Student: How does a small helical protein grip a site where methionines and aromatic rings lie among lysines and an arginine? The target is 2-hydroxy-6-oxononadienedioate/2-hydroxy-6-oxononatrienedioate hydrolase from Bacillales.

Target sequence: MESHTIKGVERVGNMEIYFEYDRIDDSLPTLVLLHGFLSSSFSFRKLVPYLIKEYNVISIDLPPFGQSGKDFRYTYSFRNIAKSVVMFLEGKDIRKFSTIGHSMGGQISLQLIKSYPELVDQAILLAGSGYQPGYSEKMKMVSYLPFFSFGIKRYLQKSGIEKNLKNVVHDPAMIDDEMRQGYLGPFIKKHDIFRALGRMLRDKEVDLLKEDLSEIHTPCLLIWGRHDRVVPLNIGQRLHEDLPNSKLVVLEDSGHLLPEEKPEEVYQLIKGFIAVATPT

Starting minibinder, 94 residues: MSINEELDEIVVRMAKILKKFANVPPDVAQRQLNVLLGEPLPNEELDEFRKQLMGITLVMEDLAKEAGDEAIVKELQELYKRLEELEERIKAAQ

Backbone model:
């Protein structure tokens, strides 16, 4: 039976949220996919074909990324983004789900669970970010300067996206034209994302610390690449220590961009983890 | 020289160049300089600040090229290269 992917944009409060929804069978568990910084649902394109064999799958472009809105009046704290995700899912009558959060999406998933633990059956963190403070007052003041958004734009367009891709993968030979177009395209075409990035910097709150993490009883699977240069393995080890119901798995020949680098291995780990957690 | 001290030196040179552009009032330039030379940044912010400064030098280079000021273009390219080279020191400090 062929999957029928629904792609669309839905307004949630003052934000437009782009999604891709593979609704396979209402009896199957639903997975909510949350991408990383400077990314979009595009980053899951290799993982989704595996996941739809066993699950309903919905991928969300987190504001201000991808095809989601970039309204400067929106508060871009991770807590508010998590709230918008929940409001969006409620509008689709999705009331129980598991999360797959990559990098920034991992931290947003944890904040979603902290606020709405009853909605989430399990969380899978793919190199999930953690323990980052909010930005210093100096950096927030810098983000108000007139040249902030122009400077970021020029840097990302000239070399920043290519350099980021080389930093996030273990083997740079995997970087092809499809990856470059998928990750770079939004920053060539859209001017307003750079103003939203400044707002996101100013709205950043401290990541969840041990006190908050110890209250998360949701089963968590933590998957890390040994060679992750962006969110080092010691962050995953620390999350494992602080999350009371967690398991850490390390992939020996992978970097940060796990959904691109190791889609089948990631799928097999997710499938095994969810099967143990749902005996009935 | 510490990474913060080198970033401060680069900011001072950028500010001197910015003041040469006729349409920037001196008090506005001084306020922007004061923001950029505030307290030292924590280690985890150094790479982001470096990238911000690299982007700004590219914008200033574009303006200097349009004005035909080859000396300023060369100075900005030197500052960009210094910022580029700081990446390795910043990563080593983390």
């Amino acid at each position: 039976m062929e999957s029928h992917t629904i792609k669309g944009v839905e307004r949630v409060g003052n934000m437009e949220i782009y999604f891709e929804y593979d609704r396979i069978d209402d009896s199957l568990p639903t997975l909510v996919l949350l991408h990383g910084f400077l990314s979009s649902s595009f980053s899951f394109r290799k993982l989704v074909p595996y996941l739809i064999k066993e699950y309903n799958v919905i991928s969300i472009d987190l504001p201000p990324f991808g095809q989601s809105g970039k309204d400067f009046r929106y508060t871009y704290s991770f807590r508010n983004i998590a709230k918008s995700v929940v409001m969006f899912l409620e509008g689709k009558d999705i009331r129980k789900f598991s999360t797959i959060g990559h990098s920034m999406g991992g931290q947003i998933s944890l904040q979603l669970i902290k606020s709405y633990p009853e909605l989430v059956d399990q969380a899978i963190l793919l190199a999930g970010s953690g323990y980052q403070p909010g930005y210093s007052e100096k950096m927030k003041m810098v983000s108000y300067l007139p040249f902030f958004s122009f400077g970021i734009k020029r840097y990302l367009q000239k070399s920043g996206i290519e350099k980021n891709l080389k930093n996030v993968v273990h083997d740079p030979a995997m970087i092809d034209d499809e990856m470059r177009q998928g990750y770079l395209g939004p920053f060539i075409k859209k001017h307003d994302i750079f103003r939203a990035l400044g707002r996101m910097l100013r709205d950043k709150e401290v990541d969840l610390l041990k006190e908050d993490l110890s209250e998360i009883h949701t089963p968590c699977l933590l998957i890390w690449g040994r060679h992750d240069r962006v969110v080092p393995l010691n962050i995953g080890q620390r999350l494992h220590e602080d999350l009371p119901n967690s398991k850490l798995v390390v992939l020996e020949d992978s970097g940060h961009l796990l959904p691109e680098e190791k889609p089948e291995e990631v799928y097999q780990l997710i499938k095994g983890f969810i099967a143990v957690a749902t005996p009935t | 020289m510490s990474i913060n001290e080198e970033l401060d030196e680069i900011v001072v040179r950028m500010a001197k160049i910015l003041k040469k552009f006729a349409n920037v009032p001196p008090d506005v330039a001084q306020r922007q300089l004061n923001v950029l030379l505030g307290e030292p940044l924590p280690n985890e912010e150094l790479d982001e600040f470096r990238k911000q400064l690299m982007g700004i030098t590219l914008v200033m280079e574009d303006l200097a090229k349009e004005a035909g000021d080859e000396a300023i273009v060369k100075e900005l390219q030197e500052l960009y290269k210094r910022l580029e080279e700081l990446e390795e020191r910043i990563k080593a400090a983390q």

Tutor: Every structure and change in binding here is a computational prediction, not an observation. The binder starts out touching the site mainly through helices 2 and 3. All mutations are in the binder, and residues numbered above 100 are the target's. Each mutant is compared with the parent sequence, the best design so far.

Student: What happens with F to W at position 49 and G to A at position 55?

Tutor: Predicted affinity is far lower, so the parent stays. In helix 3, F49 rests against target M139 and V142, while G55 grazes G151, R154 and Y155. Added bulk may crowd either spot, but the mutant has no reliable pose, and neither mutation can be blamed alone.

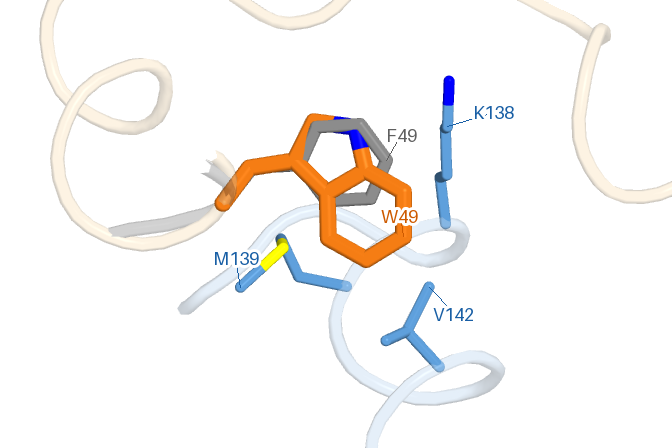
F to W at position 49, overlaid on the parent's pose near target K138, M139 and V142, with the old side chain gray, the new one orange and target residues blue. Only one of the repeated predictions is pictured each time, with dashes for its possible hydrogen bonds; the discussion ignores those that don't recur across predictions.

Student: And E to L at position 45 with L to I at position 58?

Tutor: Computed binding goes down sharply, and both are dropped. E45, in helix 3, touches target Y135 and M139 and hydrogen bonds to the backbone and side chain of S136. L58 lies against R154 and K158. Leucine's side chain cannot make those hydrogen bonds, and isoleucine branches nearer the backbone, but no dependable complex shows which matters.

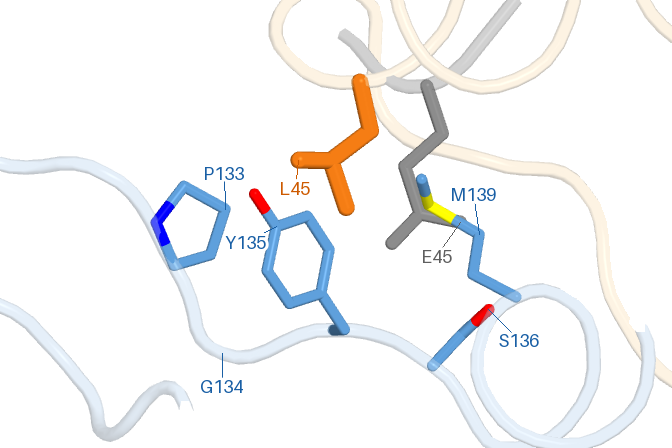
E to L at position 45, near target Y135, S136 and M139.

Student: What about E to Q at position 48?

Tutor: It is expected to help, and Q48 joins the parent sequence. The glutamate in helix 3 touches only target M139. Glutamine keeps that contact, and both packs against and hydrogen bonds to Y135. A neutral amide probably tolerates these greasy neighbours better than a charge does. Binder Y80 also gains a hydrogen bond to target S159.

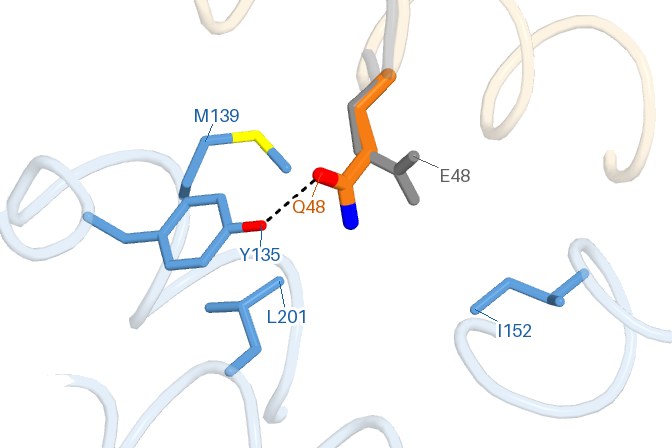
E to Q at position 48, near target Y135 and M139.

Student: How does V to T at position 35 fare?

Tutor: The predicted effect is strongly negative, so valine stays. From helix 2, V35 covers target M141, V142 and L145, whereas threonine keeps only M141. Their shapes are similar, which suggests that a hydroxyl suits this nonpolar patch poorly. Elsewhere, binder D8 gains a salt bridge to target K138, but Y80 loses its hydrogen bond.

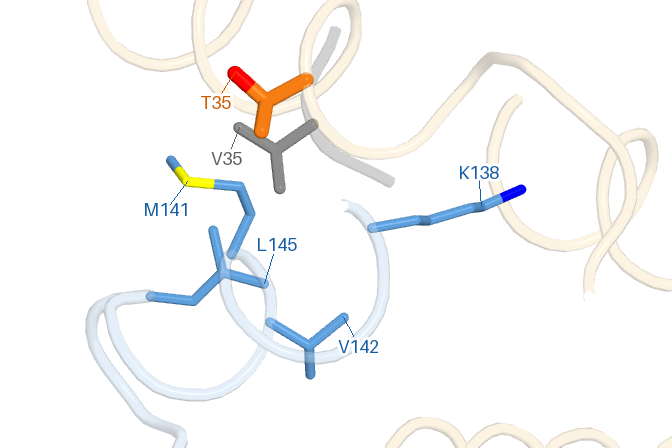
V to T at position 35, near target M141, V142 and L145.

Student: What does L to G at position 58 do?

Tutor: Predicted affinity is much lower, and leucine remains. L58 probably shields the hydrocarbon stems of target R154 and K158. Glycine offers no such cover and may loosen helix 3, though the mutant's placement is too uncertain to confirm this.

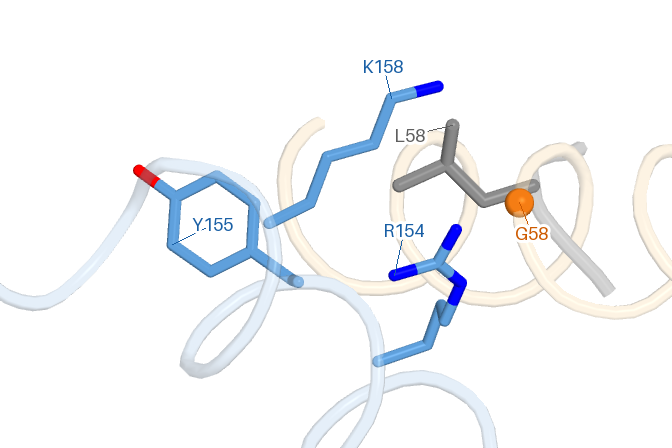
L to G at position 58, near target R154, Y155 and K158.

Student: And L to Y at position 36?

Tutor: That is expected to hurt badly, and is set aside. L36, in helix 2, touches target L145 and makes a backbone hydrogen bond to K138. No trustworthy pose emerges with tyrosine, whose large, polar-tipped ring may not fit.

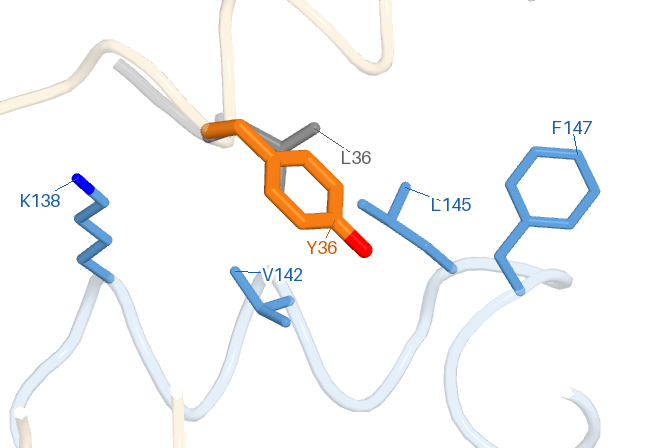
L to Y at position 36, near target K138, V142 and L145.

Student: What about E to G at position 45 with Y to F at position 80?

Tutor: Computed binding goes far down, leaving the parent unchanged. Glycine removes the side chain that meets target Y135, S136 and M139, while phenylalanine removes the helix 4 hydroxyl that bonds to S159. The mutant cannot be placed reliably, and the two effects cannot be separated.

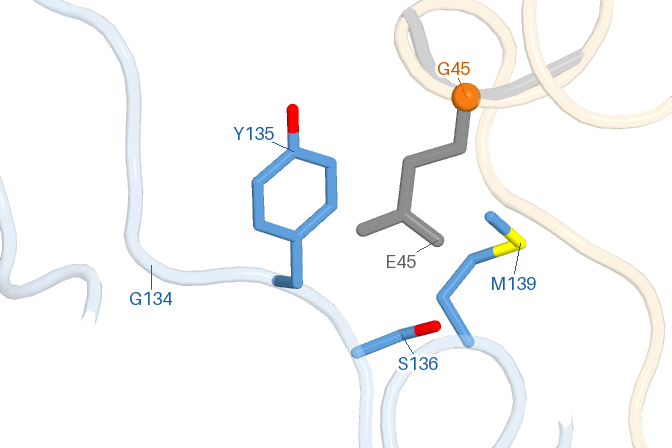
E to G at position 45, overlaid on the parent's pose near target Y135, S136 and M139.

Student: And M to Y at position 54 with V to I at position 59?

Tutor: The predicted effect is large and negative, so neither is kept. In helix 3, M54 leans on target Y155, and V59 on F150 and R154. Both replacements are bulkier and might push the helix away, but without a credible pose the cause stays open.

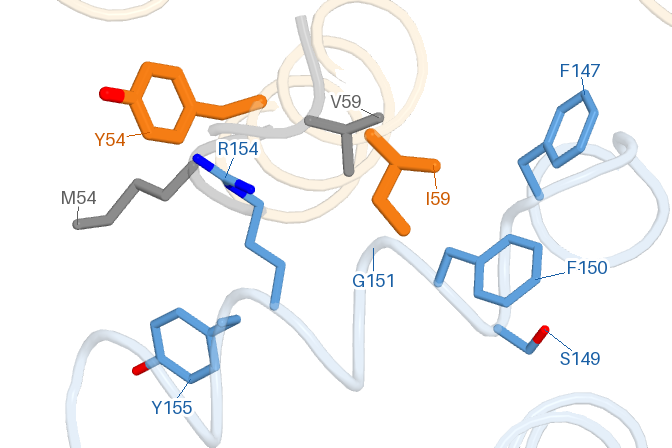
V to I at position 59 and M to Y at position 54, near target F150, R154 and Y155.

Student: How about Q to I at position 52?

Tutor: Predicted affinity is much higher, making this the parent sequence. In helix 3, glutamine touches target F148 and I152, whereas isoleucine touches V142 and F148. Burying hydrocarbon there is plausibly more favorable than burying an amide. Helix 1 also engages: D8 forms a salt bridge with target K138, L18 meets P146, and F21 meets F147. Binder Q32, V35 and P42 give up some packing.

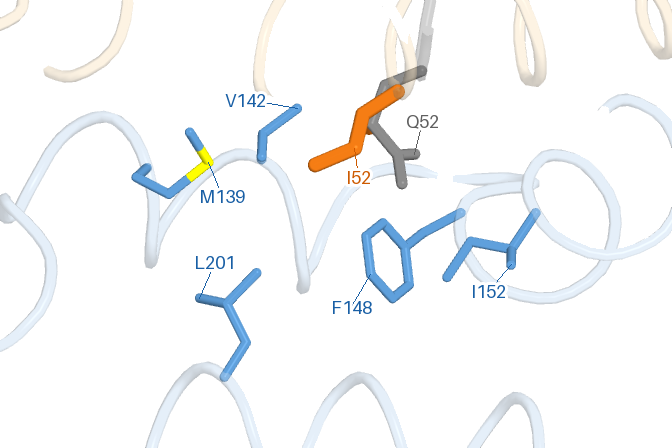
Q to I at position 52, near target V142, F148 and I152.

Student: What does E to M at position 45 do?

Tutor: Computed binding is about unchanged, and glutamate stays. Methionine keeps only the contact with target Y135, losing M139 and the hydrogen bonds to S136. Those bonds therefore seem dispensable.

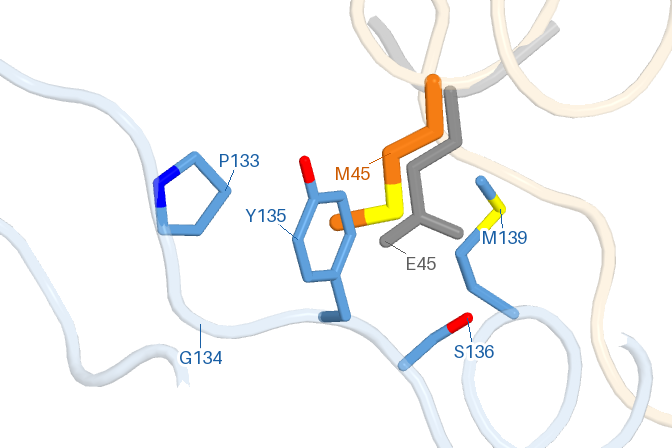
E to M at position 45, near target Y135, S136 and M139.

Student: And F to E at position 21 with G to L at position 55?

Tutor: The pair is expected to hurt severely, and is discarded. Glutamate replaces the ring touching target F147 with a charge, while leucine adds bulk where helix 3 passes close to G151, R154 and Y155. Either could be responsible, and the modelled complex is too doubtful to tell.

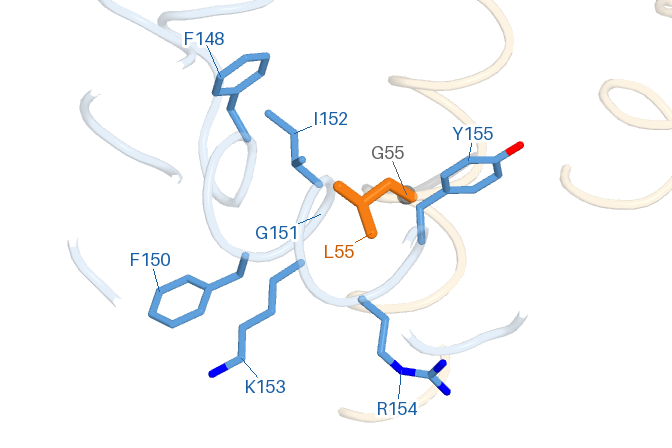
G to L at position 55, overlaid on the parent's pose near target G151, R154 and Y155.

Student: How does V to K at position 59 fare?

Tutor: Predicted affinity is far lower, so valine remains. Valine touches target F147, F150 and R154, whereas lysine keeps the two rings but loses the arginine. Its positive charge probably sits poorly among nonpolar rings and beside another cation. Binder F21 also loses touch with F147.

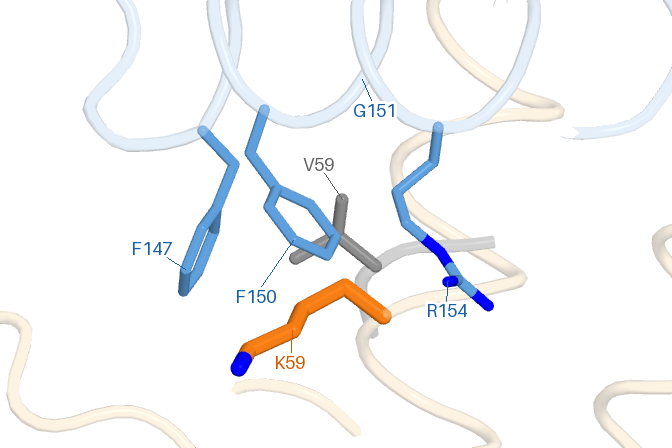
V to K at position 59, near target F147, F150 and R154.

Student: What about E to D at position 45?

Tutor: Computed binding goes down, and the parent stands. The shorter aspartate keeps the hydrogen bonds to target S136 and the contact with M139, but loses Y135. Methionine does the reverse at no predicted cost, which suggests that reaching Y135 matters more than bonding to S136, though contacts also shift elsewhere.

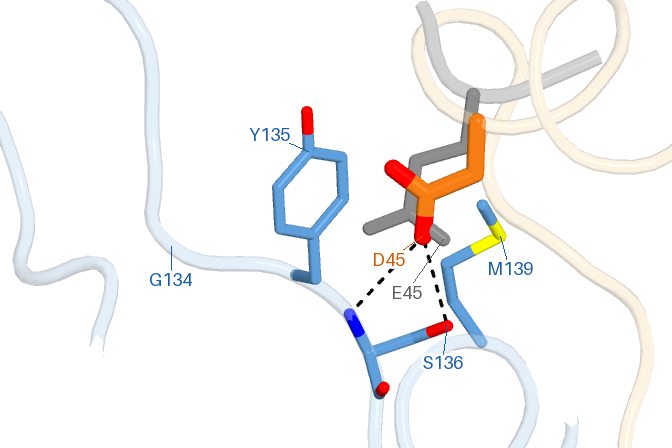
E to D at position 45, near target Y135, S136 and M139.

Student: And L to M at position 18 with F to Y at position 21?

Tutor: The predicted effect is positive, and both are carried forward. In helix 1, L18 touches target P146 and F147, while methionine touches only P146. Tyrosine keeps the phenylalanine's contact with F147. Elsewhere, binder A22 now reaches F147, V24 reaches P146, and Q32 regains L145. The binder may fit more closely around this target loop, but neither mutation can be credited alone.

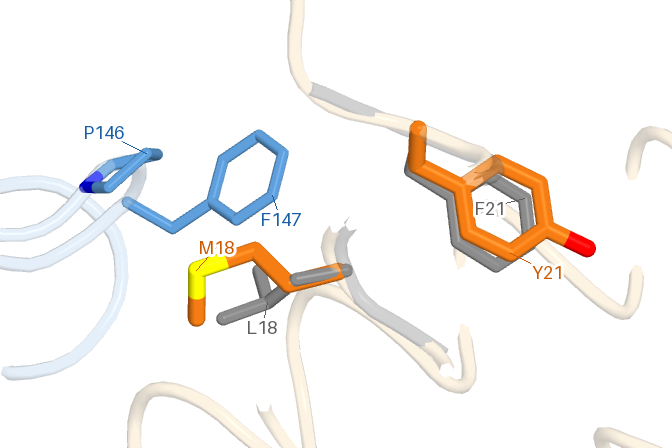
L to M at position 18 and F to Y at position 21, near target P146 and F147.

Student: Which design is best overall?

Tutor: The one carrying M18, Y21, Q48 and I52. Its predicted affinity is far higher than the starting design's, and its interface is modelled with confidence.

Final sequence: MSINEELDEIVVRMAKIMKKYANVPPDVAQRQLNVLLGEPLPNEELDQFRKILMGITLVMEDLAKEAGDEAIVKELQELYKRLEELEERIKAAQ

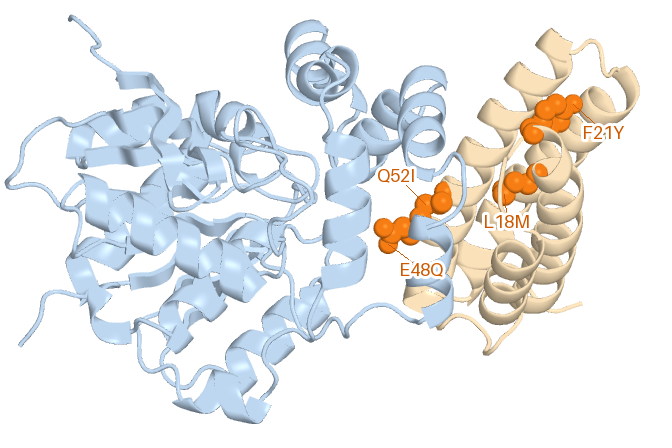
The whole final complex, with the target pale blue, the binder pale orange and the side chains that differ from the start as orange spheres.

Student: So what does this target want from a binder?

Tutor: The predictions favor closely fitting nonpolar cover for the target's greasy residues from M139 to F150. It comes from V35 and L36 on helix 2, and F49, I52, I56 and V59 on helix 3, with M18 and Y21 over P146 and F147. Leucine at 58 suits the stems of R154 and K158. Near Y135, the predictions favor a neutral amide at 48 and a long side chain at 45, either glutamate or methionine. Binder D8, D62 and E87 form salt bridges with target K138, R154 and K163, though no mutant tests them.

They disfavor a hydroxyl at 35, a large ring at 36, a short acid at 45, glycine at 58 and lysine at 59. Extra bulk at 49, 54, 55 or 59 also looks risky, although that evidence comes only from paired mutations.